# Side-chain changes in a minibinder against an addiction module antidote protein

The target was an addiction module antidote protein from Gammaproteobacteria, possibly a single domain of it. Its binding site was mostly helical, combining hydrophobic side chains with acidic and basic patches. The binder was an 89-residue minibinder that met this surface with two helices.

Target sequence: MQSPEEVASYLNEALEDGDEALLLVALRRVAKNYPGGIRGLSNDLEMNRSSLNNALAPGGNPTIKTLRKIVDQLGYEIQLVPKQRNDHAEIT

Starting binder: SRRNRRLIRRLFRRIRLLERAIKDYLKALAAALAKEEEEEEEEEEEEDDPYEEEDLEVDPATFKYLKKALEATIKELMKVIAAERAAQQ

Backbone model:
């Protein structure tokens, strides 16, 4: 398993992309490395295995609550970062 | 233009992310095929769960998404490159 910082960077890159399916694919890849894989993660979350699989499928649409639970169980935290404005460089 | 160069960088990053996921999918597929030759079928014969393939990284829907997304991203990248070249004329 790669370092927690590398995993967070990977997930943040997927988030930055804006495609929800890409984020879910990225989360599924991280979940595969959880102890016991997807099955172990579903047990620790007390979620039905098929519900977890569907949530992390590229066509999935997990609720915000479900997404937060998954991310928390994987050992990560969701934070909002202000967008950077690049207009100032063009004024001068 | 600066906007186009920024977009080009984002599209390359997206391609890299998609290629990484595709490579992992193909690696998992090769490993799964090798295990089947070693008689893994009997261990996957869980009676109370006929959906064992749902837990596998070799999900065909994921691969279909990744392939389609990569094709669309490359197409968009070529459009932006063409627009940047035209702007430099």
């Amino acid at each position: 398993m790669q370092s927690p910082e590398e995993v967070a960077s990977y997930l943040n890159e997927a988030l930055e992309d804006g495609d929800e399916a890409l984020l879910l694919v990225a989360l599924r890849r991280v979940a595969k490395n959880y102890p016991g894989g997807i099955r172990g993660l579903s047990n620790d979350l007390e979620m039905n295995r098929s519900s977890l699989n569907n949530a992390l499928a590229p066509g999935g649409n997990p609720t915000i609550k479900t997404l937060r639970k998954i991310v928390d169980q994987l050992g990560y935290e969701i934070q909002l970062v202000p967008k950077q404005r690049n207009d100032h460089a063009e004024i001068t | 233009s600066r906007r186009n160069r920024r977009l080009i960088r984002r599209l390359f990053r997206r391609i890299r992310l998609l290629e990484r996921a595709i490579k992992d999918y193909l690696k998992a597929l090769a490993a799964a095929l090798a295990k089947e030759e070693e008689e893994e079928e009997e261990e996957e014969e869980e009676e109370d769960d006929p959906y064992e393939e749902e837990d596998l990284e070799v999900d065909p829907a994921t691969f279909k998404y990744l392939k389609k997304a990569l094709e669309a991203t490359i197409k968009e990248l070529m459009k932006v490159i063409a627009a940047e070249r035209a702007a430099q004329q």

All structures and binding effects described here were computed, not measured in a laboratory.

Initially, the binder's first helix placed Leu17 against target Tyr10, Glu13 and Leu22, flanked by salt bridges. Its second helix set Tyr65 among target Ala21, Leu22, Val25 and Pro58. Each step changed the working design, meaning the best one so far, and was judged against it.

## A21E/D24T/D49E/E57S

The model suggested that A21E/D24T/D49E/E57S had little effect on recognition of the target. Binder Glu21 gained a hydrogen bond to target Tyr10 and a salt bridge to target Arg29, while Thr24 gave up the bridge that Asp24 had made to that same arginine. Moving the negative charge along the helix may have been an even trade. Binder positions 49 and 57 remained peripheral, and the starting design was retained.

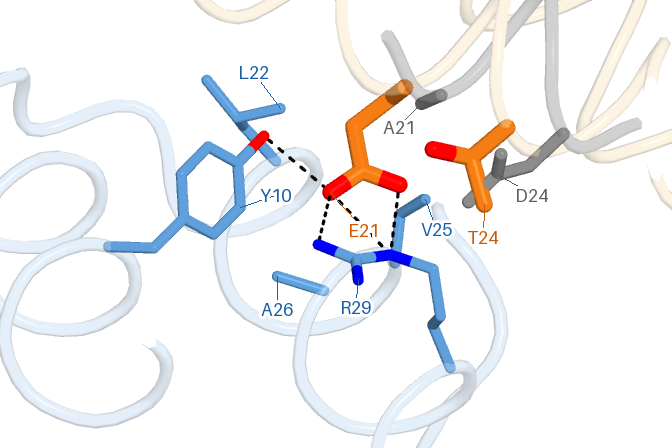
A21E/D24T near target Tyr10, Val25 and Arg29, with old side chains in gray, new ones in orange and target residues in blue. Dashes in these pictures mark polar contacts in a single prediction; the text follows the consensus of the predictions, so the two can differ.

## Y65V

The Y65V variant looked, by prediction, like a far worse binder and was set aside. Binder Tyr65 had lain against target Ala21, Leu22, Val25 and Pro58, hydrogen-bonding to Asp19 and the Leu22 backbone. With valine, no reliable complex emerged. A short side chain with no hydroxyl presumably could neither fill this space nor reach those polar partners.

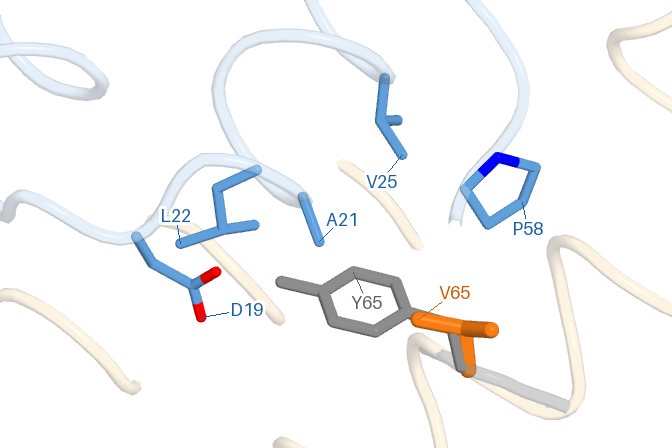
Y65V beside target Asp19, Ala21, Leu22, Val25 and Pro58.

## R13H/E54D/L56D/Y65M

When R13H/E54D/L56D/Y65M was introduced, predicted binding worsened, and the variant was dropped. It could not be placed reliably on the target. Methionine lacks the ring and hydroxyl of binder Tyr65, but the changes also removed Arg13, which had paired with target Glu16, and shortened Glu54 beside target Asn53. No single change could be blamed.

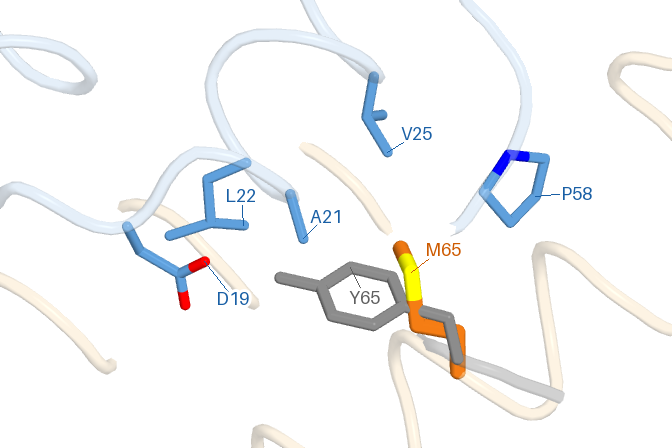
Y65M among target Asp19, Leu22, Val25 and Pro58.

## L17F

L17F rendered the binder far less potent in the model, and leucine stayed. Binder Leu17 had fitted against target Tyr10, Glu13 and Leu22, whereas the phenylalanine variant found no dependable binding position. Both residues are hydrophobic, so the likely difficulty was shape: a broad, rigid ring needs more room.

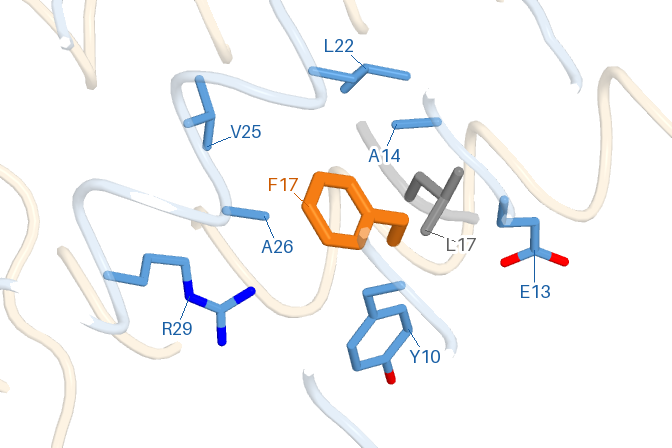
L17F with target Tyr10, Glu13, Ala14 and Leu22.

## R14A/L17F/D49K/E57R

The model suggested that R14A/L17F/D49K/E57R greatly hindered recognition, so it was discarded. Its placement was uncertain. Alanine could not replace the salt bridges from binder Arg14 to target Asp17 and Asp19, and the other new residues brought positive charge near target Arg49 and Lys32. Since L17F alone had been so costly, their separate effects were unreadable.

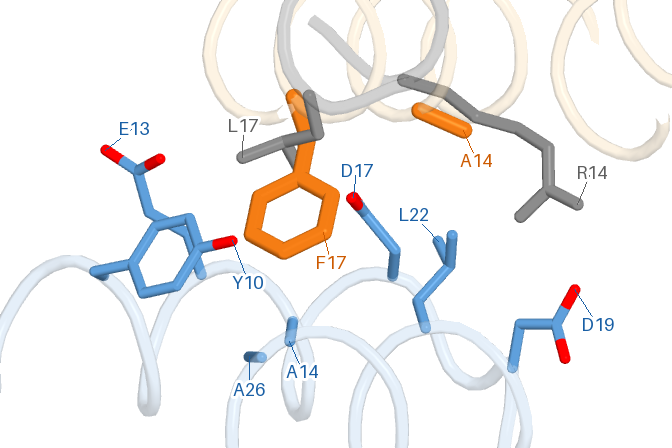
L17F/R14A near target Tyr10, Asp17, Asp19 and Leu22.

## R2I/L17I/E54Q/L56D

The R2I/L17I/E54Q/L56D variant looked neither better nor worse in predicted binding and was not adopted. The binder shifted, with Ile17 keeping leucine's partners and adding target Ala14, which suggested that a similarly sized aliphatic residue could fit. Binder Asp56 gained a hydrogen bond to target Asn53, while Gln54 lost contact with that residue and Ile2 lost the salt bridge to target Glu90.

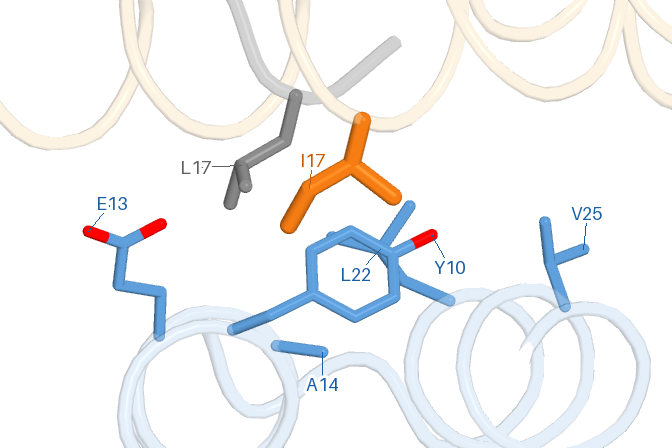
L17I against target Tyr10, Glu13, Ala14 and Leu22.

## R10K/D48E/V58T/P60L

With R10K/D48E/V58T/P60L, predicted binding improved, and this variant became the working design. Binder Thr58 nestled against target Arg28, Asn53 and Ala57, where valine had made no lasting contact. Threonine resembles valine in shape, but its hydroxyl may better suit such polar neighbors. Binder Lys10 only brushed target Asp17, and Glu48 and Leu60 made no steady contact, although removing proline may have steadied the second helix.

Binder Tyr25 and the Asp55 backbone also engaged target Arg28, and Glu54 met target Ser50. Salt bridges from binder Arg13 to target Glu16 and from Arg14 to target Asp19 disappeared. The gain could be assigned only to the changes as a group.

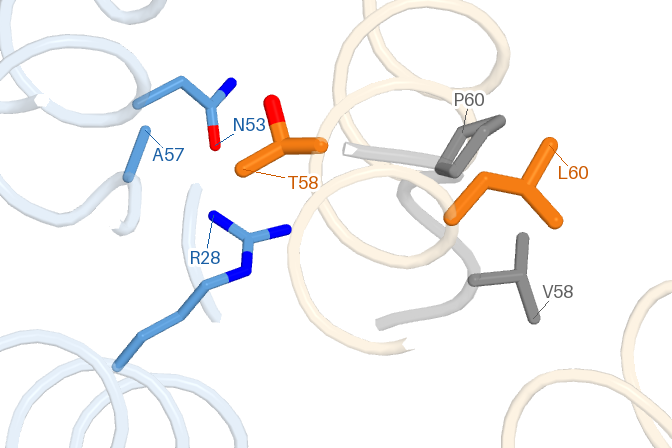
V58T/P60L with target Arg28, Asn53 and Ala57, the old binder superimposed on the new pose.

## A61S/T62V/Y65L

A61S/T62V/Y65L made the binder far less potent in the model and was rejected. Binder Ser61 and Val62 both gained contact with target Pro58. Leu65, however, touched only that proline, losing tyrosine's hydrogen bonds and its contacts with target Ala21 and Val25. As with Y65V, removal of the tyrosine was the likeliest cause.

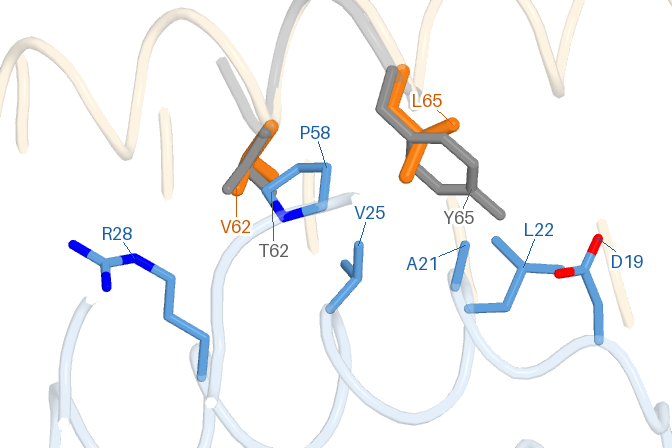
Y65L/T62V near target Asp19, Ala21, Val25 and Pro58.

## R20K/A21D/E54D/Y65K

The model suggested that R20K/A21D/E54D/Y65K severely hindered recognition, and the working design stood. No convincing complex formed. Binder Arg20 and Ala21 had only grazed target Tyr10 and Arg29, and Glu54 had rested against target Ser50. The most drastic change probably replaced Tyr65 with a charged, flexible chain in largely hydrophobic surroundings, though its effect was not isolated.

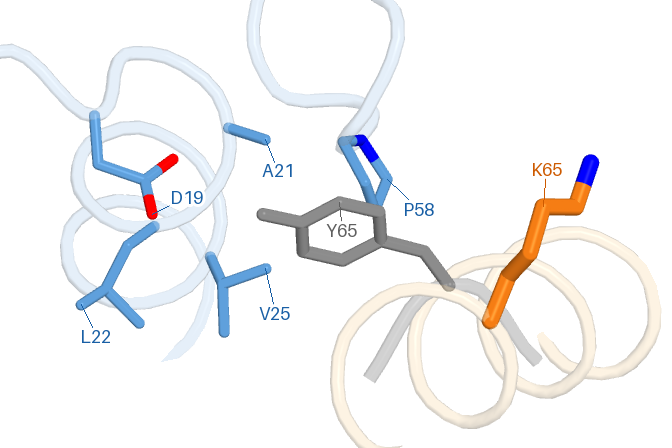
Y65K beside target Asp19, Ala21, Val25 and Pro58.

## D55P

The D55P variant looked like a far worse binder in the calculations and went no further. Binder Asp55 had made a backbone hydrogen bond to target Arg28, touched Ile38, formed a salt bridge with Arg49 and hydrogen-bonded to Asn53. Proline kept none of this, and binder Glu54 and Thr58 lost contacts too. The spreading loss suggested that proline had distorted this stretch of helix.

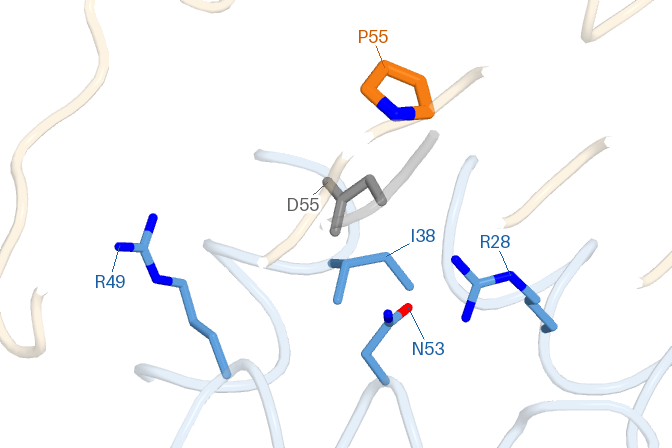
D55P with target Arg28, Ile38, Arg49 and Asn53.

## E54K

For E54K, predicted binding worsened sharply, and glutamate was kept. Binder Glu54 had lain against target Ser50, and with lysine the binding position became uncertain. Neutral glutamine had been tolerated earlier alongside other changes, so the likely problem was adding positive charge near target Arg49.

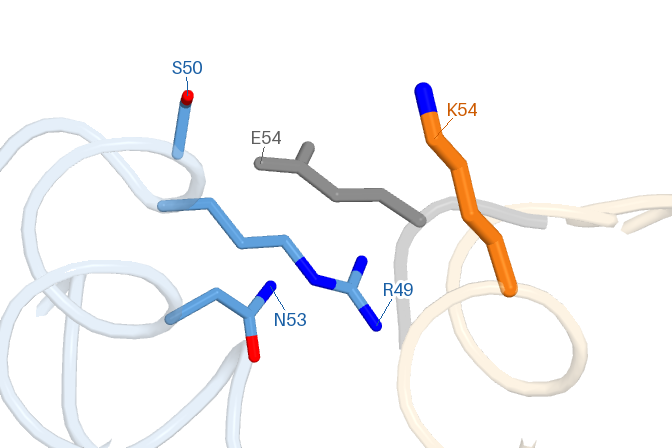
E54K near target Arg49, Ser50 and Asn53, the variant superimposed on the earlier design's pose.

## R2Y

R2Y left the binder about as potent as before in the model and was not carried forward. Binder Arg2 had touched and hydrogen-bonded to His88 near the target's C-terminus, whereas Tyr2 found no regular partner. This outlying contact apparently contributed little, consistent with the earlier result for the variant containing R2I.

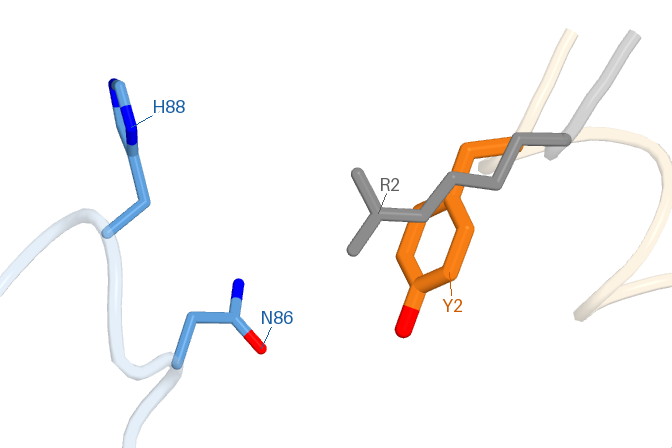
R2Y near target Asn86 and His88.

## R2Q/L17Y/Y51Q/Y65M

The model suggested that R2Q/L17Y/Y51Q/Y65M greatly hindered recognition, and it was abandoned. No trustworthy placement was found. Binder position 2 had proved tolerant, and Tyr51 had only skimmed target Arg49. Suspicion therefore fell on the aromatic ring at binder position 17, beside target Tyr10 and Leu22, and on the loss of Tyr65.

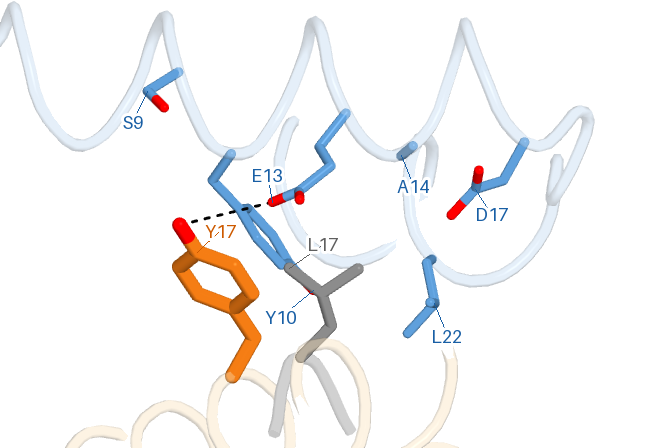
L17Y among target Tyr10, Glu13, Ala14 and Leu22.

## R2A/A21G/Y25R/A28L

The R2A/A21G/Y25R/A28L variant looked far worse in predicted binding and was not kept. Its position on the target was unresolved. Binder Tyr25 had lain against target Arg28 and Arg29, where another arginine would be expected to meet repulsion. Gly21 might also have loosened the binder's helix, and Leu28 added bulk near target Lys32. These explanations could not be separated.

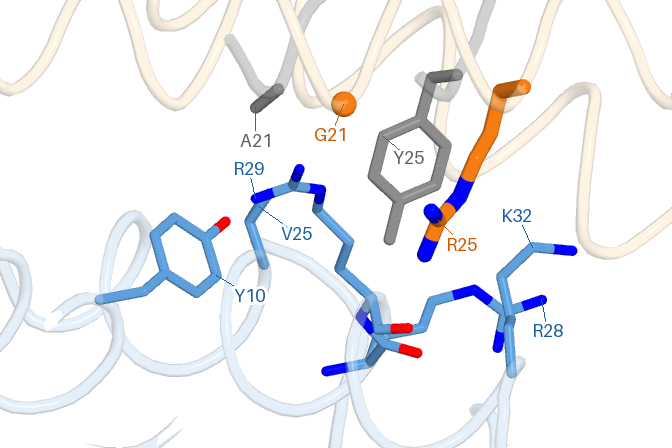
Y25R/A21G near target Val25, Arg28, Arg29 and Lys32, the variant superimposed on the earlier design's pose.

## R6Q/K10N/D55N

After R6Q/K10N/D55N, predicted binding worsened, leaving the working design unchanged. Binder Asn55 preserved the backbone hydrogen bond to target Arg28 but lost aspartate's contacts with target Ile38, Arg49 and Asn53. Binder positions 6 and 10 had offered little direct contact, so the poorer fit at 55 was a plausible but unproven cause.

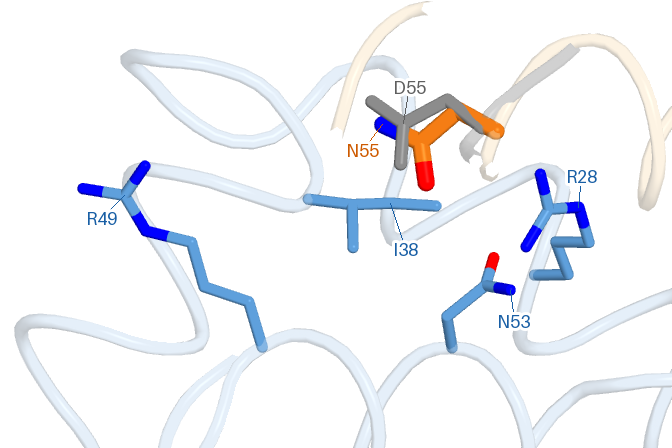
D55N with target Arg28, Ile38, Arg49 and Asn53.

## R20M

R20M rendered the binder more potent in the model and entered the working design. Binder Arg20 had made only glancing contact with target Tyr10 and the like-charged Arg29. Met20 settled against the tyrosine, probably offering a better nonpolar surface while relieving repulsion. Salt bridges from binder Arg13 and Arg16 to target Glu16 and Glu13, respectively, also appeared, and binder Tyr25 reached target Lys32.

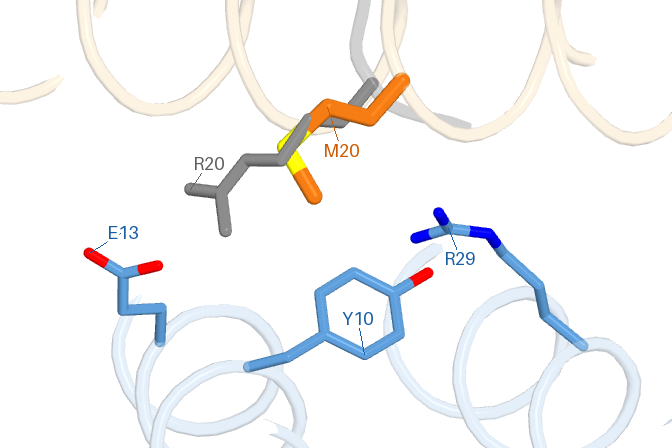
R20M beside target Tyr10, Glu13 and Arg29.

## T62V

The model suggested that T62V scarcely affected recognition, so threonine remained. Binder Val62 kept the contact with target Val25 and added Pro58, while binder Lys10 lost a hydrogen bond to the backbone of target Asp17. Either small, branched side chain seemed adequate. This also strengthened the inference that Y65L had driven the decline of A61S/T62V/Y65L.

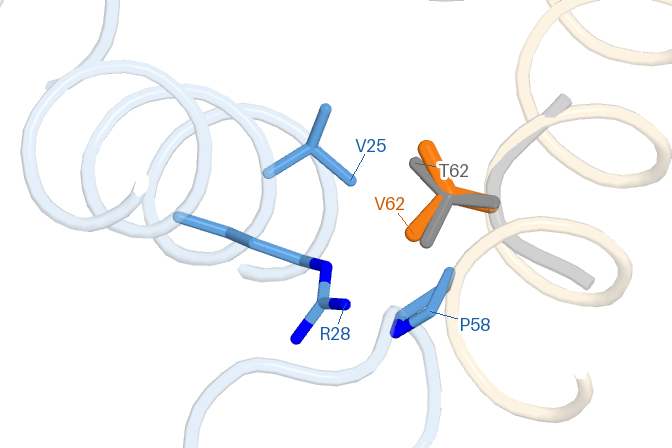
T62V near target Val25, Arg28 and Pro58.

## Y51F/D55M/A61E

The Y51F/D55M/A61E variant looked like a better binder by prediction and became the working design. Binder Phe51 lay against target Arg39, Arg49 and Asn53, where tyrosine had merely brushed Arg49. Met55 surrendered aspartate's salt bridge and side-chain hydrogen bond but, unlike Asn55, retained contact with target Ile38 as well as the backbone bond to Arg28. Negative charge at 55 was thus dispensable in this combination, and filling the space beside Ile38 may have mattered more.

Binder Glu61 rested against target Pro58. Binder Asp49 gained a salt bridge to target Arg39, while Glu54 and Thr58 hydrogen-bonded to target Ser50 and Asn53, respectively. No individual change could be credited.

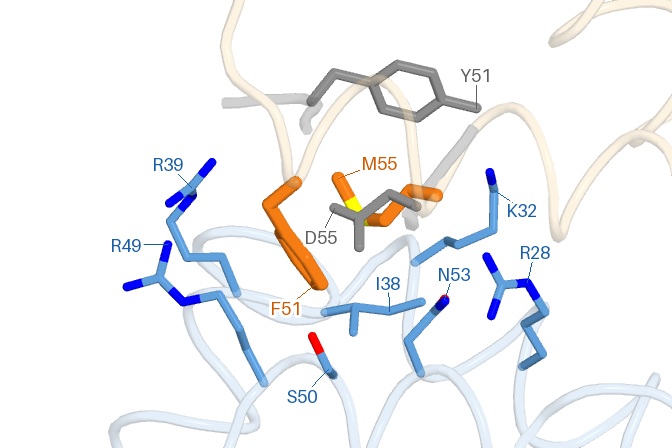
D55M/Y51F with target Arg28, Ile38, Arg39, Arg49 and Asn53.

## The resulting design

The best design combined R10K/D48E/V58T/P60L, R20M and Y51F/D55M/A61E. It was predicted to bind far better than the starting design, with a confidently modelled interface.

Final binder: SRRNRRLIRKLFRRIRLLEMAIKDYLKALAAALAKEEEEEEEEEEEEEDPFEEEMLETDLETFKYLKKALEATIKELMKVIAAERAAQQ

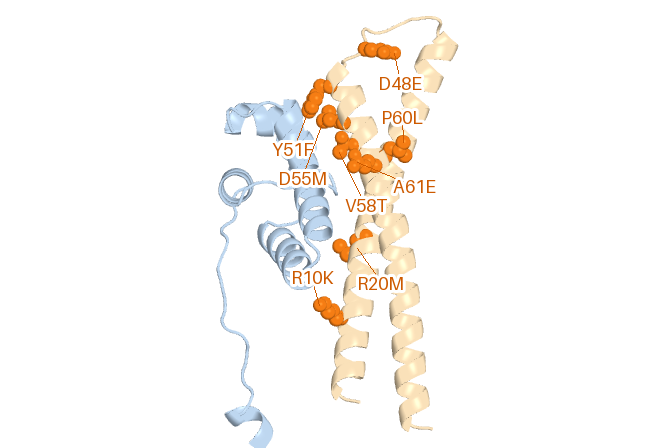
The final complex, with the target in pale blue, the binder in pale orange and side chains that differ from the start as orange spheres.

## What the target favored

On the binder's first helix, the predictions favored a medium-sized aliphatic residue at 17 and methionine at 20, both against target Tyr10. Around them, binder Arg13, Arg14 and Arg16 matched the target's acidic patch, while Asp24 and Tyr25 faced its arginines.

On the second helix, they favored tyrosine at 65, with its ring among target Ala21, Val25 and Pro58 and its hydroxyl available to Asp19. Threonine or valine served at binder position 62. Binder Phe51, Met55 and Thr58, each introduced with other changes, covered the region around target Arg28, Ile38 and Asn53, supported by acidic residues at binder positions 49, 54 and 59.

The predictions disfavored replacing binder Tyr65 or placing an aromatic ring at 17, proline at 55 or lysine at 54. Arginine at binder position 25 was also suspect, though never tested alone. Overall, they favored well-fitted nonpolar contacts, with positive charge directed toward the target's acidic residues and away from its arginines.